# Substitutions in a minibinder against a GFA family protein

The target is a GFA family protein from Alphaproteobacteria.

Target sequence: MLVALCHCLECQKRTGGPFGVAAFYPEAAVATAGAATTYRRTGDSGEDITFHFCPTCGSSVFWYPMIKPGMVAIAVGAFADPAFPAPAKQVYTGHRHAWVDLEIGSAPEPTPP

Starting binder sequence: GPVIPIVDALEKLKEKGVKFSKEEQKDYRKRLKELAELAAKHNLQHALRYDEKAESLDEAIESLKKKLEKRIQ

Modelled complex:
Amino acid sequence: MLVALCHCLECQKRTGGPFGVAAFYPEAAVATAGAATTYRRTGDSGEDITFHFCPTCGSSVFWYPMIKPGMVAIAVGAFADPAFPAPAKQVYTGHRHAWVDLEIGSAPEPTPP
Amino acid sequence: GPVIPIVDALEKLKEKGVKFSKEEQKDYRKRLKELAELAAKHNLQHALRYDEKAESLDEAIESLKKKLEKRIQ
Repeated sequence: MLVALCHCLECQKRTGGPFGVAAFYPEAAVATAGAATTYRRTGDSGEDITFHFCPTCGSSVFWYPMIKPGMVAIAVGAFADPAFPAPAKQVYTGHRHAWVDLEIGSAPEPTPP
Repeated sequence: GPVIPIVDALEKLKEKGVKFSKEEQKDYRKRLKELAELAAKHNLQHALRYDEKAESLDEAIESLKKKLEKRIQ
């Protein structure tokens, strides 16, 4: 399981905050049930990405990341658990708000979206 | 009820070297699906994951059950 913090502008927009934090699991490791409000957008490769939001509170819950086939990304906030493991890496730091200064270790160079 | 993801322990335990028959994996998936359906029935709003201290599928399922029951209350 990987936990990553993303500074990209789409993650900022989706969360309404300065970055997004997601945990990545194999699809086979995750069961879902219940209703979602969905939003679909077309990514740079022309493939659709569908974001699932809670229809009760509007929060971001999960999506299938295009750059990690076979994986599901779960918004860390969806666990409502302040003891959830910290991000192991951060990406797209070129979009980081200058006041966001976190001690998060470097990961191998990511492939840009 | 609203969608919640429930994260299972199967892949984590395999990484620790625990082996599972196809029959055990099928039973575990069934029990996990039953928990997800129960959560949706009770309108729970937060994702669940197993306790990482769990060292068996039974312990992982029990940890998920405890978290679910706490939230139903």

All structures and binding effects described here are computed, not measured.

## A47L

Problem: What happens when leucine replaces A47, in a loop of the starting binder?

Solution: Computed binding goes down sharply. A47 forms a backbone hydrogen bond with target A78 and rests against target A78 and F79. With leucine, the binder cannot be placed reliably, which suggests too little room for the larger side chain.

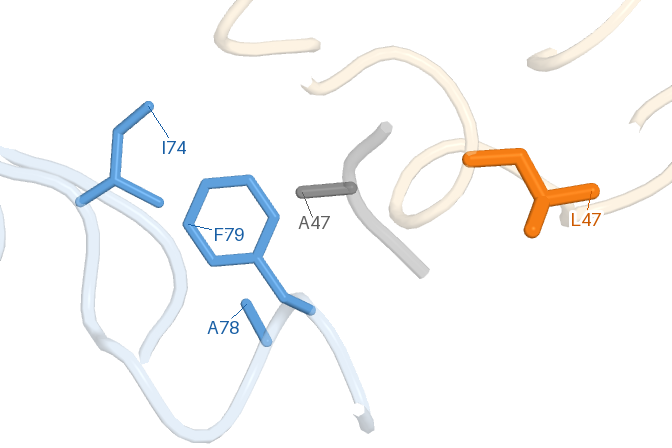
A47L overlaid on the earlier pose near target I74, A78 and F79, with the old side chain gray, the new one orange and target residues blue. Each close-up shows one of several predicted models, with close polar atoms joined by dashes; a bond that most other predictions lack is treated as absent in the text.

## P5K+E37F

Problem: How does the binder fare with lysine in its strand and phenylalanine in its second helix?

Solution: It comes out far behind in the prediction, with no dependable binding arrangement. Binder P5 lies against target V61, F62 and I74, while E37 only grazes target A33. Burying a charge in that hydrophobic patch is plausibly costly, but neither substitution is tested alone.

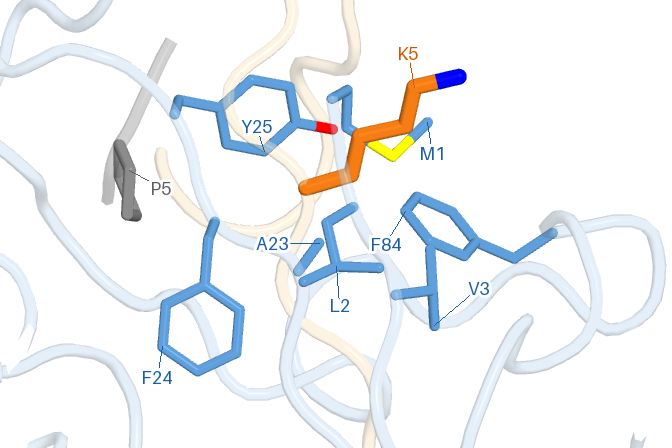
P5K overlaid on the earlier pose, with target residues including F24, Y25 and F84.

## V3W

Problem: What does tryptophan do in the binder's N-terminal loop?

Solution: Predicted binding is essentially unchanged, so the start remains the running best. W3 keeps valine's contacts with target G34, A35, A36 and F62 and adds T32 and A33, but loses the backbone hydrogen bond to target A35. Elsewhere, binder H46 gains contacts while L32, A40 and Q45 lose some, so the changes may cancel.

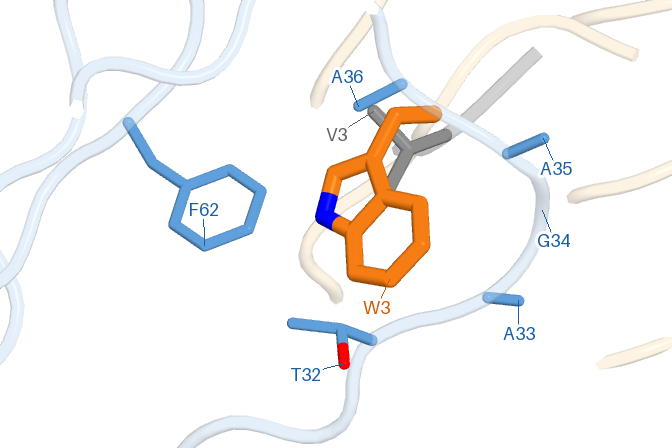
V3W beside target T32 through A36 and F62.

## A40S

Problem: Does adding a hydroxyl at position 40, in the binder's second helix, matter?

Solution: Predicted binding is improved, and this candidate becomes the running best. Alanine sits against target A33, whereas serine only brushes A33 and G34. A small polar group may suit the exposed backbone there, although no new hydrogen bond appears to explain the gain.

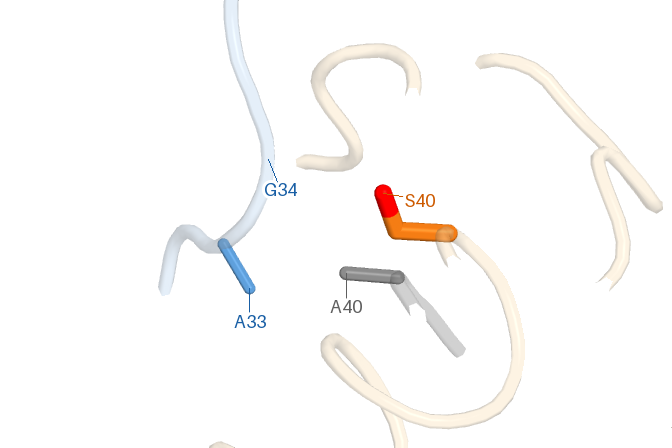
A40S beside target A33 and G34.

## I4V+E23K+L32V

Problem: What follows from trimming strand residue I4 while changing E23 and L32 in the binder's second helix?

Solution: Computed binding goes up, and all three substitutions are carried forward. Position 4 keeps its backbone hydrogen bond to target A33, position 23 has no persistent contact, and position 32 still skims target A31. Binder R71 gains a hydrogen bond to the backbone of target F79. A subtle repositioning may be responsible, but no single substitution can take the credit.

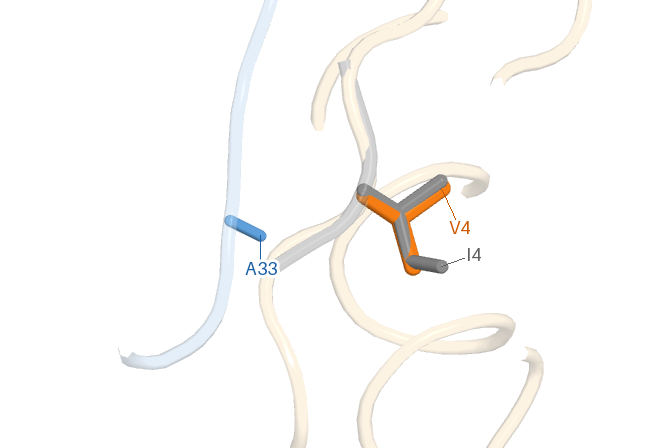
I4V next to target A33.

## P2A+E52K

Problem: How do these two binder loop substitutions compare with the running best?

Solution: The pair is computed to be unfavorable. Alanine preserves proline's contact with target P55, and position 52 trades a faint contact with target M1 for one with P85. Binder R71 loses its hydrogen bond to target F79. Either a looser N-terminus or the charge reversal could contribute.

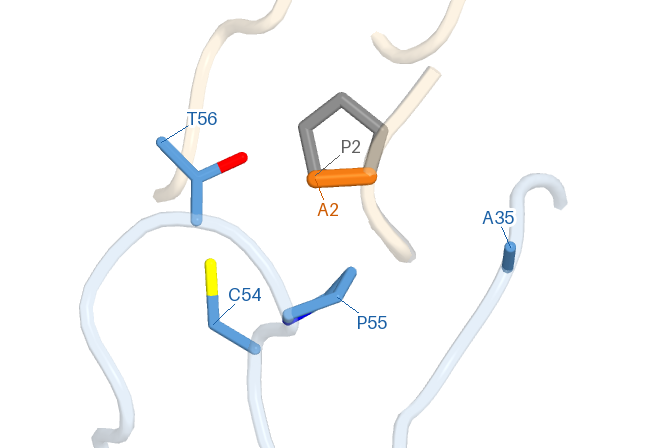
P2A with target A35, C54, P55 and T56.

## A47P

Problem: What is the effect of proline at binder loop position 47?

Solution: The prediction stays about level, and alanine is retained. Proline, which has no backbone NH, loses the hydrogen bond to target A78, yet still meets A78 and F79 and also reaches I74. Binder V7 loses contact with target F79. The compact ring seems to fit where leucine does not, with its added packing perhaps offsetting the losses.

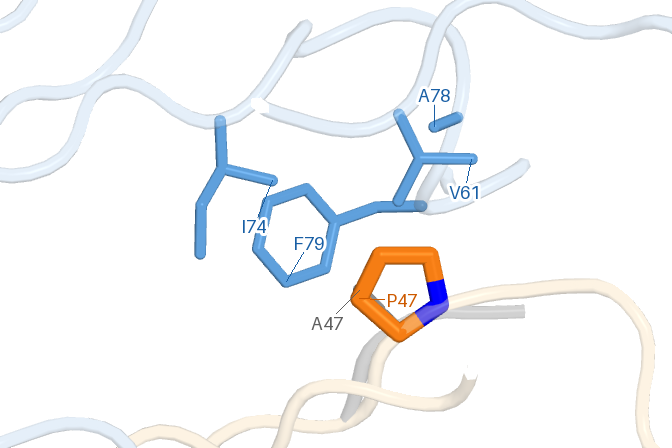
A47P among target V61, I74, A78 and F79.

## P2G

Problem: What if glycine replaces P2 in the binder's N-terminal loop?

Solution: Predicted binding is greatly reduced. Firm contact with target P55 gives way to glancing contacts along target A33 to A35 and C54 to T56. Binder V3 also stops packing against target A35, although binder H46 gains contact with target A78. Together with the P2A candidate, this suggests that proline supplies useful rigidity as well as nonpolar surface.

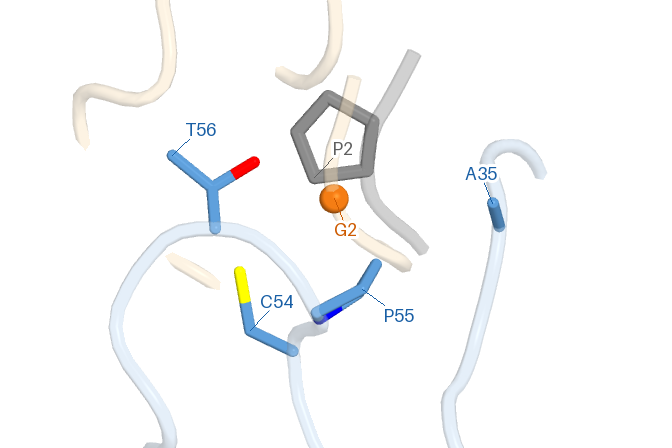
P2G with target A35, C54, P55 and T56.

## A47Q

Problem: How does glutamine fare at binder loop position 47?

Solution: It is computed to be strongly unfavorable. Glutamine keeps alanine's backbone hydrogen bond and its contacts with target A78 and F79. However, binder R71 loses its hydrogen bond to target F79, and binder V3 its packing against target A35. A long side chain may be accommodated only by shifting the binder, consistent with the contrast between leucine and proline.

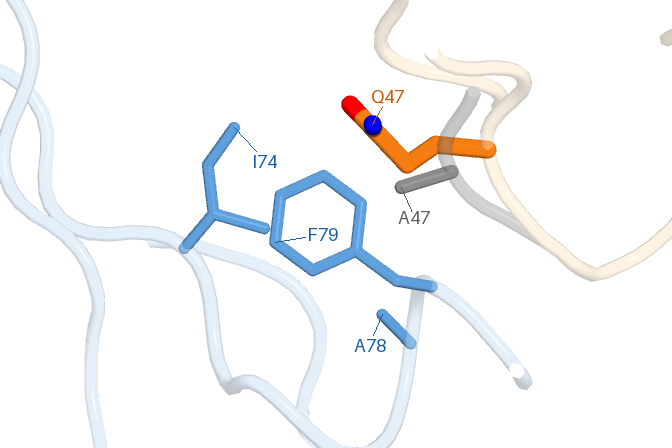
A47Q near target I74, A78 and F79.

## E11D+L35I

Problem: What do conservative substitutions in the binder's first and second helices do?

Solution: This candidate comes out far ahead in the prediction and becomes the running best. Neither original residue contacts the target consistently. Afterward, D11 just reaches target P26, I35 still makes no lasting contact, and binder K33 settles against target T32. The helices may sit differently, but these modest changes neither explain so large a gain nor show which substitution causes it.

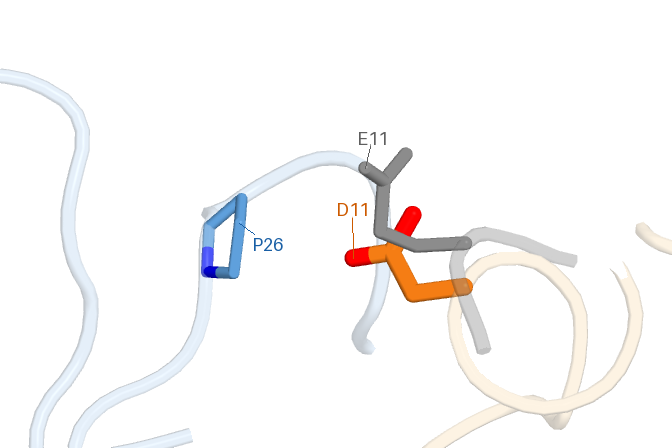
E11D near target P26.

## A36I+R49Y

Problem: What results from isoleucine in the binder's second helix and tyrosine in the following loop?

Solution: Computed binding falls steeply. I36 presses on target A31 and A33, which alanine only grazes. Y49 keeps arginine's contacts with target F79 and F84 and adds a hydrogen bond to target D81. Meanwhile, binder K33 loses its contacts with target A31 and T32, including a hydrogen bond. Isoleucine may wedge the helix away, so that local gains come at a neighbor's expense, though its effect is not isolated.

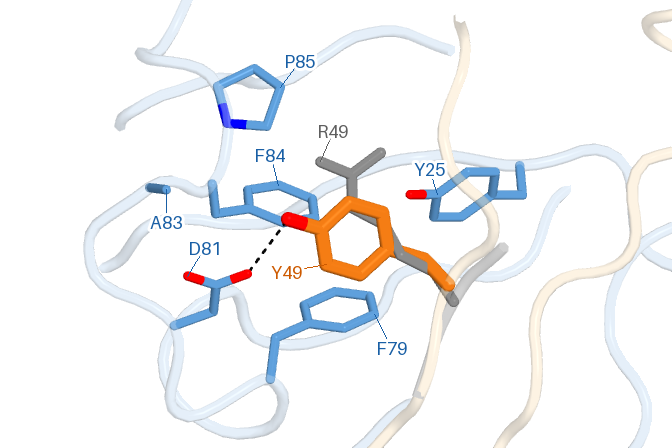
R49Y with target residues including F79, D81 and F84.

## S40Y+L48W+R49M

Problem: How does the binder respond to tyrosine in its second helix plus tryptophan and methionine in the following loop?

Solution: Predicted binding is much reduced. Y40 leans on target G34, W48 only skims target F79 as leucine does, and M49 adds target M1 to the F79 and F84 contacts. At the N-terminus, binder G1 loses its hydrogen bond to target A35, and P2 its packing against target P55. The added bulk may dislodge this segment, but the blame cannot be divided.

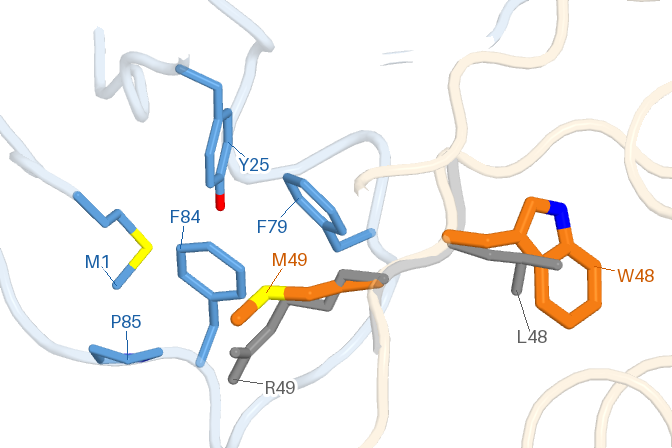
R49M and L48W with target M1, Y25, F79, F84 and P85.

## G1S+E37L

Problem: What happens with serine at the binder's N-terminus and leucine in its second helix?

Solution: The candidate lands far behind in the prediction. Position 1 keeps its backbone hydrogen bond to target A35, and position 37 still rests on target A33. Binder S40 and Q45 gain contacts, while K33 loses its packing against target A31 and T32. That loss may matter, but the contacts do not clearly account for the size of the drop.

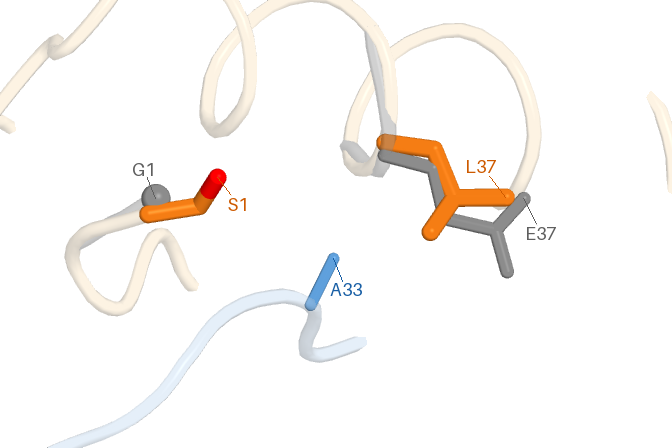
G1S and E37L with target A33.

## A36E+E37Y

Problem: What comes of changing these two neighbors in the binder's second helix?

Solution: The combination is computed to be highly unfavorable, and no trustworthy bound structure emerges. In the running best, binder A36 lightly touches target A31 and A33, and E37 lies against target A33. This face of the helix may lack room for larger residues, or may poorly tolerate a charge at position 36.

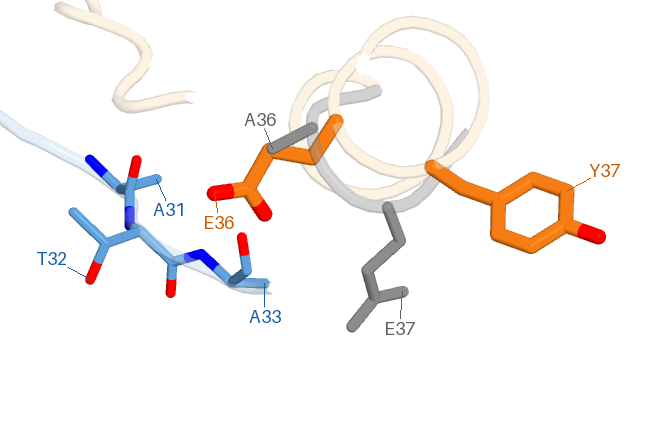
A36E and E37Y beside target A31, T32 and A33.

## V7Y+A47R+R71F

Problem: What if the binder's strand, loop position 47 and third helix change together?

Solution: Computed binding drops a long way, and the binder's placement becomes uncertain. All three original residues meet target F79: V7 and A47 through packing, and R71 through a hydrogen bond to its backbone. Arginine at position 47 fits the apparent intolerance of long side chains there, though the other substitutions may also contribute.

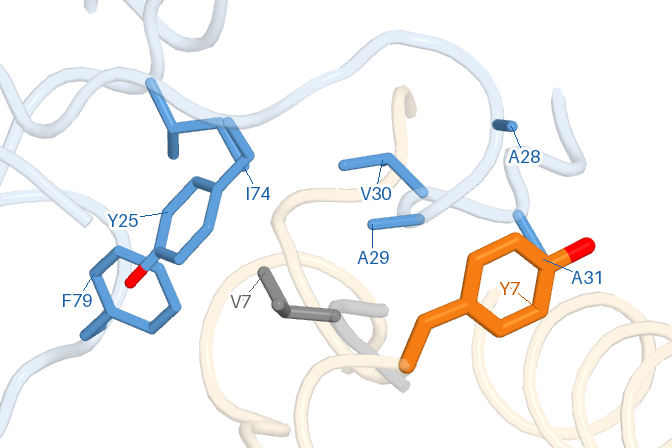
V7Y overlaid on the earlier pose, with target residues including Y25, I74 and F79.

## V4M

Problem: How does methionine compare with valine at position 4 of the binder's strand?

Solution: Predicted binding is sharply reduced, so valine stays. The backbone hydrogen bond to target A33 survives, and binder P5 gains contacts. However, binder P2 slips from target P55 to C54, while D8 and K33 lose packing against target A29 and A31, respectively. Valine and the original isoleucine are both β-branched and favor extended backbones, so methionine may hold the strand less well.

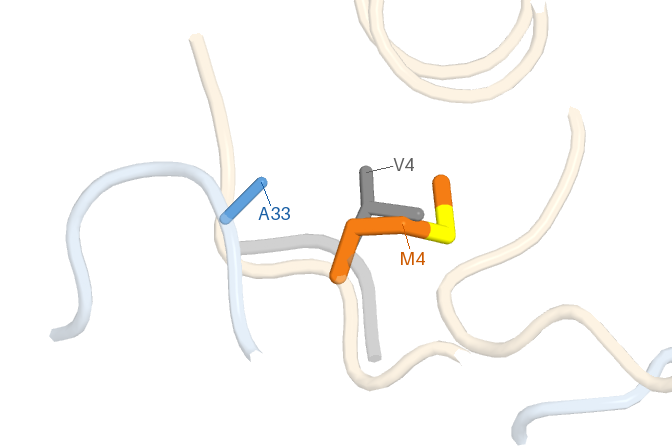
V4M next to target A33.

## The resulting design

The best design overall carries I4V+E11D+E23K+L32V+L35I+A40S. It comes out far ahead of the start in the prediction, with a confidently modelled interface.

Final sequence: GPVVPIVDALDKLKEKGVKFSKKEQKDYRKRVKEIAELASKHNLQHALRYDEKAESLDEAIESLKKKLEKRIQ

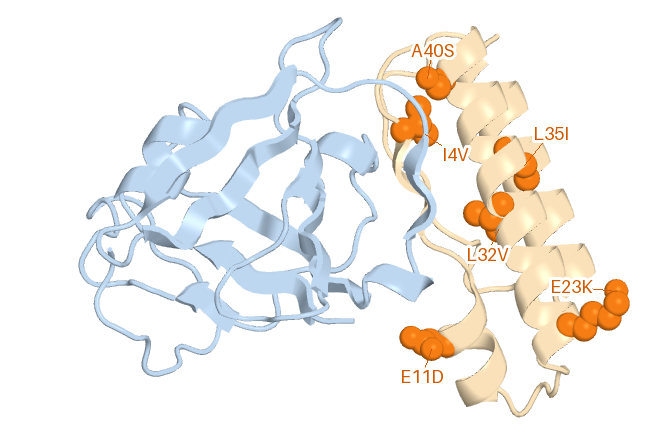
The whole final complex, with the target pale blue, the binder pale orange and side chains that differ from the start as orange spheres.

## What this target wants from a binder

The predictions favor an extended segment that pairs with the target's backbone: binder G1 and V3 bond to target A35, V4 to A33, I6 to A31, and D8 to A29. They prefer proline at position 2 against target P55 and a β-branched residue at 4. Nonpolar binder V3, P5 and V7 cover target V61, F62, Y25 and F79, and position 3 also tolerates tryptophan.

Around target A78 and F79, the predictions favor compact alanine or proline at binder position 47 and reject leucine and glutamine. Binder R49 covers target F79 and F84, and R71 bonds to the backbone of target F79 and A80, though neither arginine is tested alone.

In the binder's second helix, serine is favored at position 40, and K33 contacts target A31 and T32. Candidates that enlarge binder A36 or make E37 hydrophobic or aromatic all fall far behind in the prediction, always alongside other substitutions. Overall, the computed gains come from small changes around the existing interface, so avoid adding bulk that wins one contact while disturbing others.